Scientist: The target is the bacterial nucleoid-associated protein Desti_5033: MFGMKDLIQQAQGLQAKLKDIQDDLAQKTVTGSAGGDMVIVEVSGSQEIISIKIEKELIDPNEMEFLQDLIVAATNDALKKSRDLLAEEMAKATGGLKIPGLF

The starting binder is a nanobody, numbered sequentially along its chain: QVQLQESGGGLVQAGGSLRLSCAASGTTLSNNLVGWYRQAPGKEREFVATILSGDYTRYADSVKGRFTISRDNAKNTVYLQMNSLKPEDTAVYYCAVWERVNLSEAYWGQGTQVTVSS

The predicted pose of the binder on its target:
């Protein structure tokens, strides 16, 4: 018969493993792009934006909305890949279990 | 549904010229980002040229001065004029379009073969 104390200890063990995975992922990077690499955004595995690279030929005052759209698209692409990386690493560590609400 | 059809490929001697066409349906090319890419056997697909709204163009260094991308809005078609062709230009050439609503993903055509003989 499992008591409340045993359930808490099991949950704490899982949380520690998940934190270790997230800390390791903060050291990894992924990139997103838009417009065939006209804008490239690099993010960490912890979804922190590291850099944005923009082709110099996009710098045109008459095309500012297009540039902004490209930056948004590349950033969202990078963030999606960062979330996918976390999901992949969690699946490896948990044997295929997904944890609702964690990611 | 967006569909792209490339045409104009073929066999040409080195130093010759070809004009590729990319006709679109299901989207208008005039307001979107359109590009040409190529893939040689055993290699990854590589960038060749793009044209934006406002007719700004960008080219790979390997093709600058030899290739010209252009657009005919009335025909909903983008062209790649390829001059001074070299054997290393041999590849399948693909047209791609990024719509303003999703600039992170492109629609691709099926490709057209260009073969440049020495």
């Amino acid at each position: 018969m499992f008591g409340m104390k045993d359930l808490i200890q099991q949950a704490q063990g899982l949380q520690a493993k998940l934190k270790d995975i997230q800390d390791d992922l903060a050291q990894k990077t992924v990139t997103g792009s838009a417009g065939g690499d006209m804008v490239i955004v690099e993010v960490s595995g912890s979804q922190e934006i590291i850099s944005i690279k923009i082709e110099k030929e996009l710098i045109d005052p008459n095309e500012m909305e297009f540039l902004q759209d490209l930056i948004v698209a590349a950033t969202n692409d990078a963030l999606k890949k960062s979330r996918d990386l976390l999901a992949e690493e969690m699946a490896k560590a948990t044997g295929g279990l997904k944890i609702p609400g964690l990611f | 549904q967006v569909q792209l059809q490339e045409s104009g490929g073929g066999l040409v001697q080195a130093g010759g010229s070809l004009r590729l066409s990319c006709a679109a349906s299901g989207t208008t090319l005039s307001n979107n980002l359109v590009g040409w890419y190529r893939q040689a056997p055993g290699k990854e697909r590589e960038f060749v040229a793009t044209i934006l709204s406002g007719d700004y163009t960008r080219y790979a260094d390997s093709v600058k001065g030899r290739f010209t991308i252009s657009r005919d809005n009335a025909k909903n078609t983008v062209y790649l004029q390829m001059n001074s062709l070299k054997p290393e230009d041999t590849a399948v050439y693909y047209c791609a379009v990024w719509e303003r609503v999703n600039l992170s993903e492109a629609y691709w055509g099926q490709g057209t073969q260009v073969t440049v003989s020495s």

Where do they meet?

Colleague: At a target surface combining helical F66 and L70, strand residue M38, loop glycines G35 and G36, and acids including E55, D69 and D77. All structures and binding effects here are predictions from modeling, not measurements.

Scientist: What happens with R100K and S104F together, in the binder's CDR3?

Colleague: That mutant ranks worse than the start. R100 lay against target F66 and formed a salt bridge with D69, while S104 touched target D77. The new pose is too uncertain to interpret.

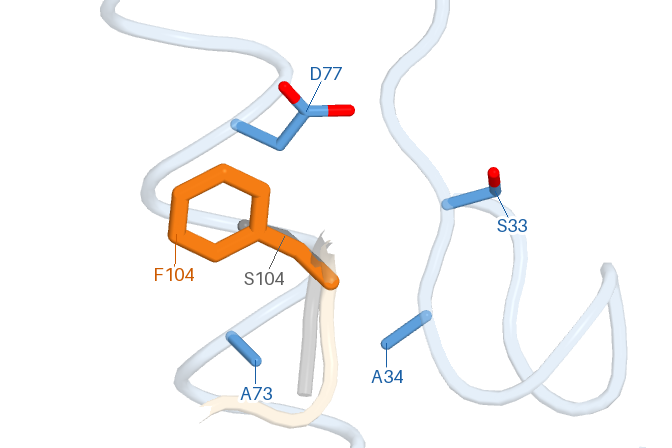
S104F near target A73 and D77, with the old side chain gray, the new orange and target residues blue. Only one of the repeated predictions is pictured each time, with dashes for its possible hydrogen bonds; the text follows the consensus of the predictions, so the two can differ.

Scientist: And R58N in CDR2 with L103Y in CDR3?

Colleague: It scores below the start. R58 paired with target E55, and L103 nestled against target F66, D69 and L70. Losing a charge or crowding that patch could hurt, but no reliable pose distinguishes them.

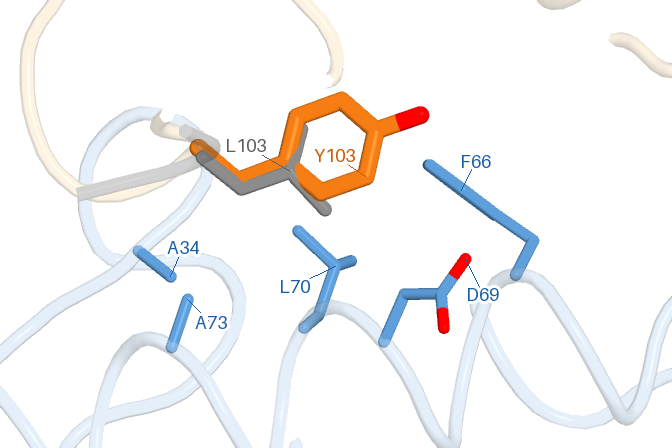
L103Y beside target F66, D69 and L70.

Scientist: What about R100K alone?

Colleague: Predicted binding is essentially unchanged. Lysine stays positive but only grazes target D69, giving up the salt bridge and F66 contact. This suggests the earlier pair suffered from S104F, or from the combination.

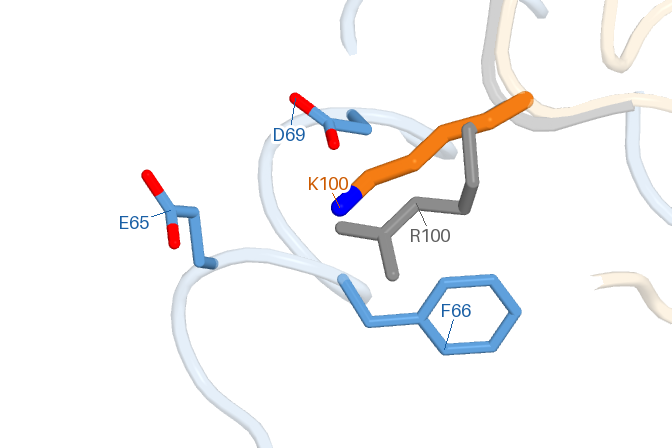
R100K near target F66 and D69.

Scientist: How does S53Y in CDR2 fare?

Colleague: It ranks level with the start. Serine just brushed target E63, whereas tyrosine rests against E63 and F66. The extra contact brings no evident benefit.

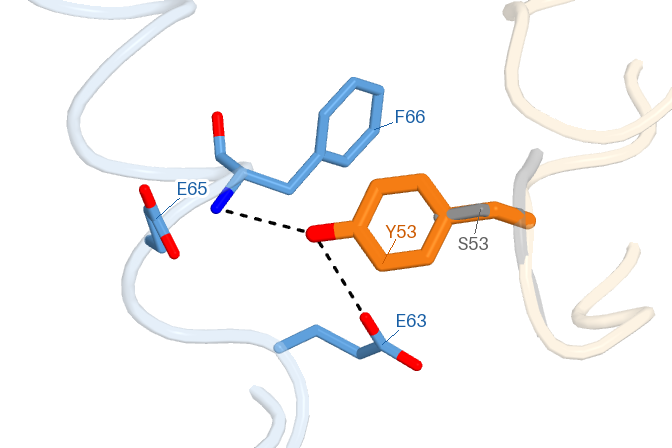
S53Y beside target E63 and F66.

Scientist: Next door, G54K?

Colleague: Again, predicted binding is about the same. Glycine scarcely reached target E63, and lysine finds no lasting partner despite the acidic surface.

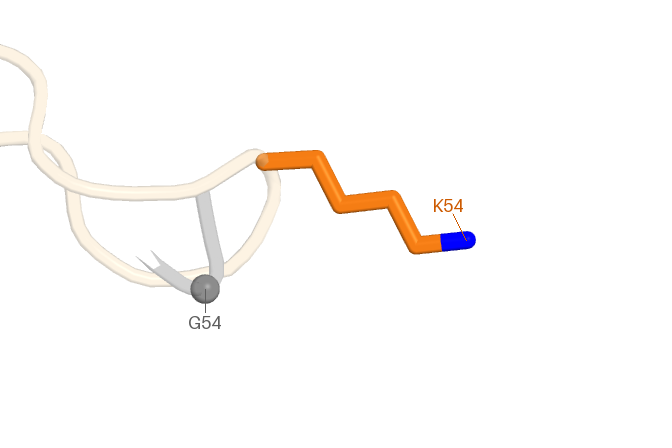
G54K, with the old binder overlaid on the new pose and no target residue close enough to draw.

Scientist: And Y56T, in the same loop?

Colleague: This mutant scores far above the start and becomes the best design so far. Tyrosine made no consistent contact. Threonine sits against target E63 and hydrogen-bonds to it, including through the backbone. Binder L52 also gains contact with E63, and S53 with F66, so the smaller residue probably lets CDR2 settle closer.

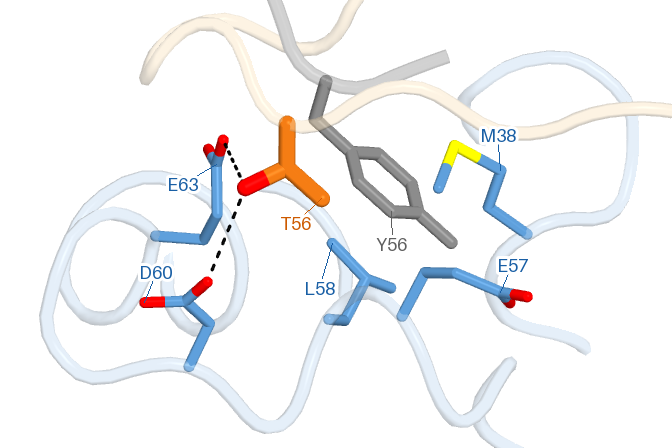
Y56T near target E57, D60 and E63.

Scientist: On that design, what do L33S in CDR1 and R100H do?

Colleague: Predicted binding is sharply reduced. L33 touched target G35, M38 and F66, and R100 paired with target D69. Serine is shorter and histidine mostly neutral, but without a trustworthy pose or separate swaps, neither can be singled out.

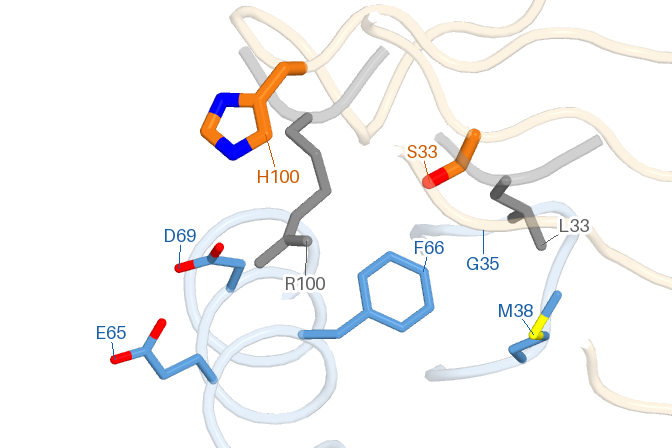
L33S and R100H near target G35, M38, F66 and D69.

Scientist: What about L103F?

Colleague: It ranks worse than the best design so far. Phenylalanine keeps leucine's backbone hydrogen bond to target G35 and its contacts with F66, D69 and L70. Binder S53 gains a hydrogen bond to target E63, but T56 loses its backbone bond there and L33 leaves target M38. The ring may nudge the other loops aside.

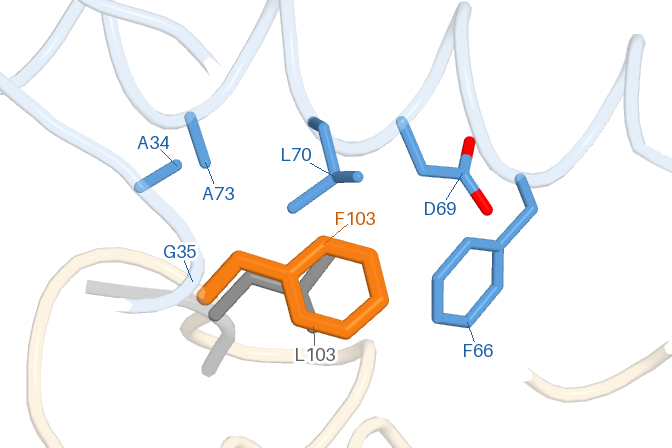
L103F beside target G35, F66, D69 and L70.

Scientist: And L103S?

Colleague: That also scores below the best design so far. The backbone bond to target G35 survives, but packing against F66, D69 and L70 disappears, although binder T56 picks up target E57. With serine apparently too small and phenylalanine too bulky, leucine seems the better fit.

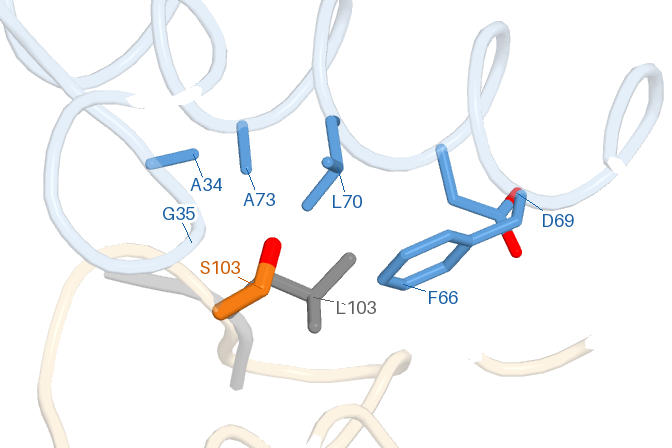
L103S near target G35, F66, D69 and L70.

Scientist: What does R100D do?

Colleague: Predicted binding is reduced. Aspartate loses arginine's contacts with target F66 and D69. Binder S53 also leaves F66, and T56 loses some of its hold on target E63. Since lysine was tolerated without the salt bridge, repulsion from D69 is a plausible cause.

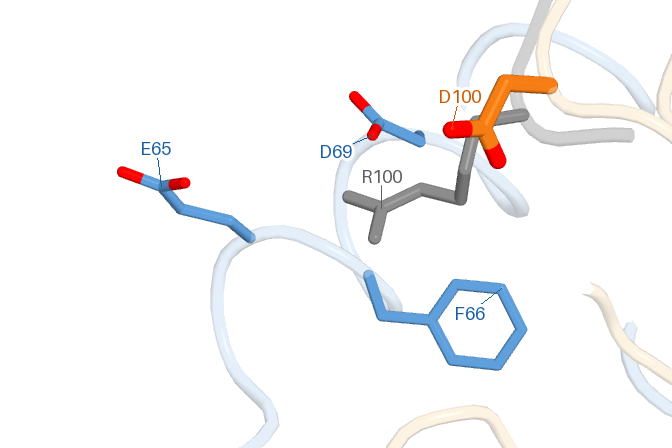
R100D near target E65, F66 and D69.

Scientist: How about L52V with T56Y in CDR2?

Colleague: The mutant ranks far worse. L52 touched target M38, E57, L58, E63 and F66, while valine reaches only F66. Tyrosine trades threonine's bonds to target E63 for one to D60. Undoing Y56T probably matters, but valine's share isn't isolated.

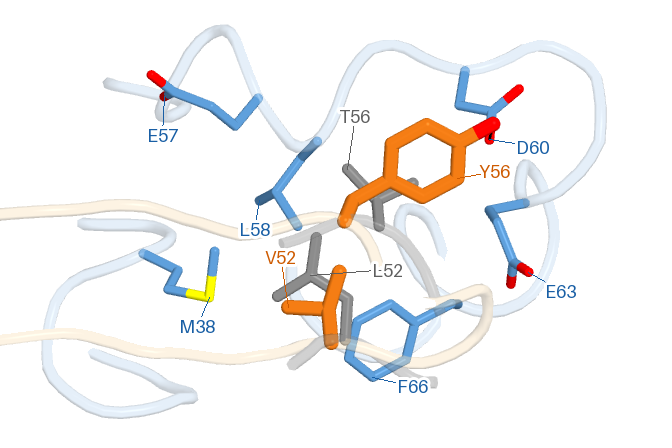
L52V and T56Y near target M38, D60, E63 and F66.

Scientist: And S53P with R58K?

Colleague: Predicted binding is improved, so both carry into the best design so far. Proline keeps serine's contact with target F66 and may stiffen the loop. Arginine was touching target M38, E55 and E57. Lysine leaves M38, keeps E57 and forms a salt bridge with E55, while binder T56 gains target E57. Either swap could be responsible.

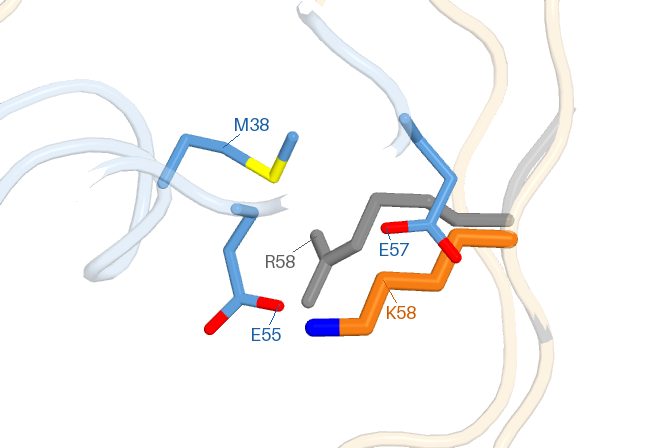
R58K beside target M38, E55 and E57.

Scientist: From there, G54S?

Colleague: It scores about level. Serine retains glycine's backbone bond to target E63 and adds packing and another hydrogen bond. However, binder D55 and T56 lose their backbone bonds to E63, and L52 leaves target M38, perhaps cancelling the gain.

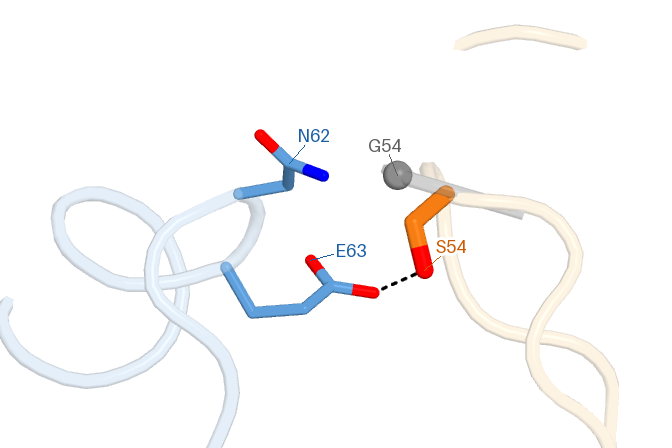
G54S beside target N62 and E63.

Scientist: And G54E?

Colleague: The ranking hardly moves. Glutamate preserves the backbone bond to target E63 and adds contact with N62 and E63. This position seems fairly indifferent to its side chain, so glycine stays.

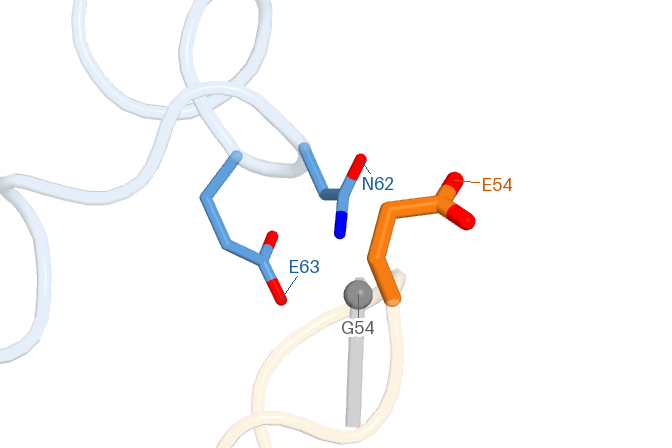
G54E near target N62 and E63.

Scientist: What about L33Q in CDR1?

Colleague: It ranks better, becoming the best design so far. Glutamine keeps leucine's contacts with target G35 and F66 and adds a hydrogen bond to the G35 backbone. Glycine leaves its backbone accessible, which likely suits a long side chain with a polar tip.

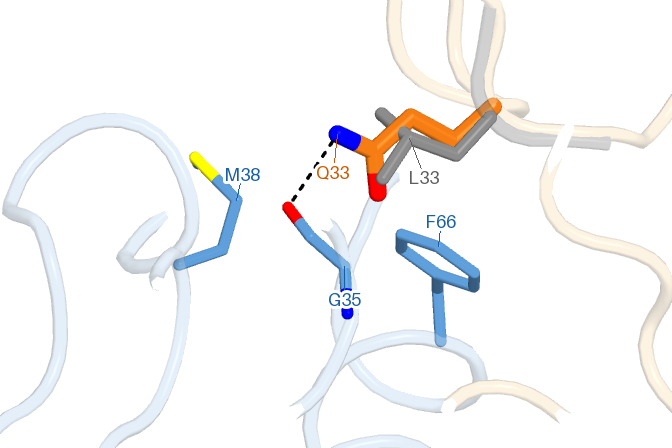
L33Q beside target G35, M38 and F66.

Scientist: How does S104T do on that design?

Colleague: Predicted binding is roughly unchanged. Threonine keeps serine's contact with target D77 and adds A73. Binder L103 also reaches A73 and K58 touches target M38, but T56 loses a hydrogen bond to target D60. The extra methyl appears merely tolerated.

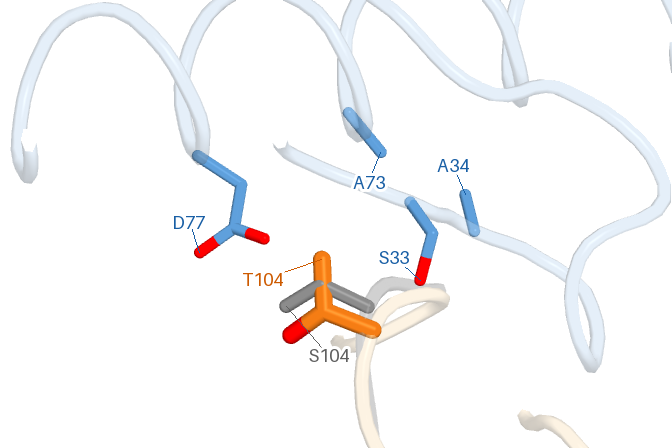
S104T near target A73 and D77.

Scientist: And D55G in CDR2?

Colleague: It scores about the same. Glycine makes the same backbone bond to target E63 as aspartate, suggesting the side chain contributes little.

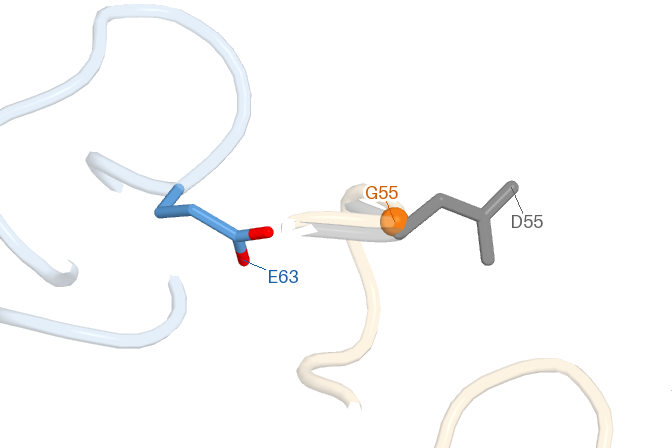
D55G beside target E63.

Scientist: Which design is best overall?

Colleague: The one carrying L33Q, S53P, Y56T and R58K. It ranks far better than the start, with a confidently modeled interface: QVQLQESGGGLVQAGGSLRLSCAASGTTLSNNQVGWYRQAPGKEREFVATILPGDTTKYADSVKGRFTISRDNAKNTVYLQMNSLKPEDTAVYYCAVWERVNLSEAYWGQGTQVTVSS

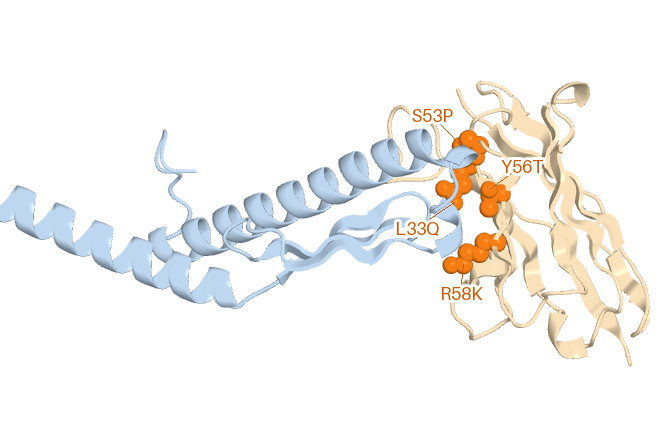
The final complex, with the target pale blue, the binder pale orange and changed side chains as orange spheres.

Scientist: So what does this target want from a binder?

Colleague: The predictions favor a CDR2 that holds target E63 through the backbone of binder positions 54 to 56, with small, polar threonine at 56. They favor leucine at binder 103 against target F66 and L70, and glutamine at binder 33 bonding to target G35, where binder W98 also packs.

The favored design has positive residues at binder 58 and 100 facing target E55 and D69, leucine at 52 against target M38 and L58, and proline at 53 against F66, though the last two were never tested alone. Binder 54 and 55 tolerate the side chains tried, and 104 accepts serine or threonine.

The models argue against tyrosine at binder 56, an acid at 100, serine or an aromatic ring at 103 and, less certainly, a bulky residue at 104. Extra contact alone often leaves predicted binding unchanged.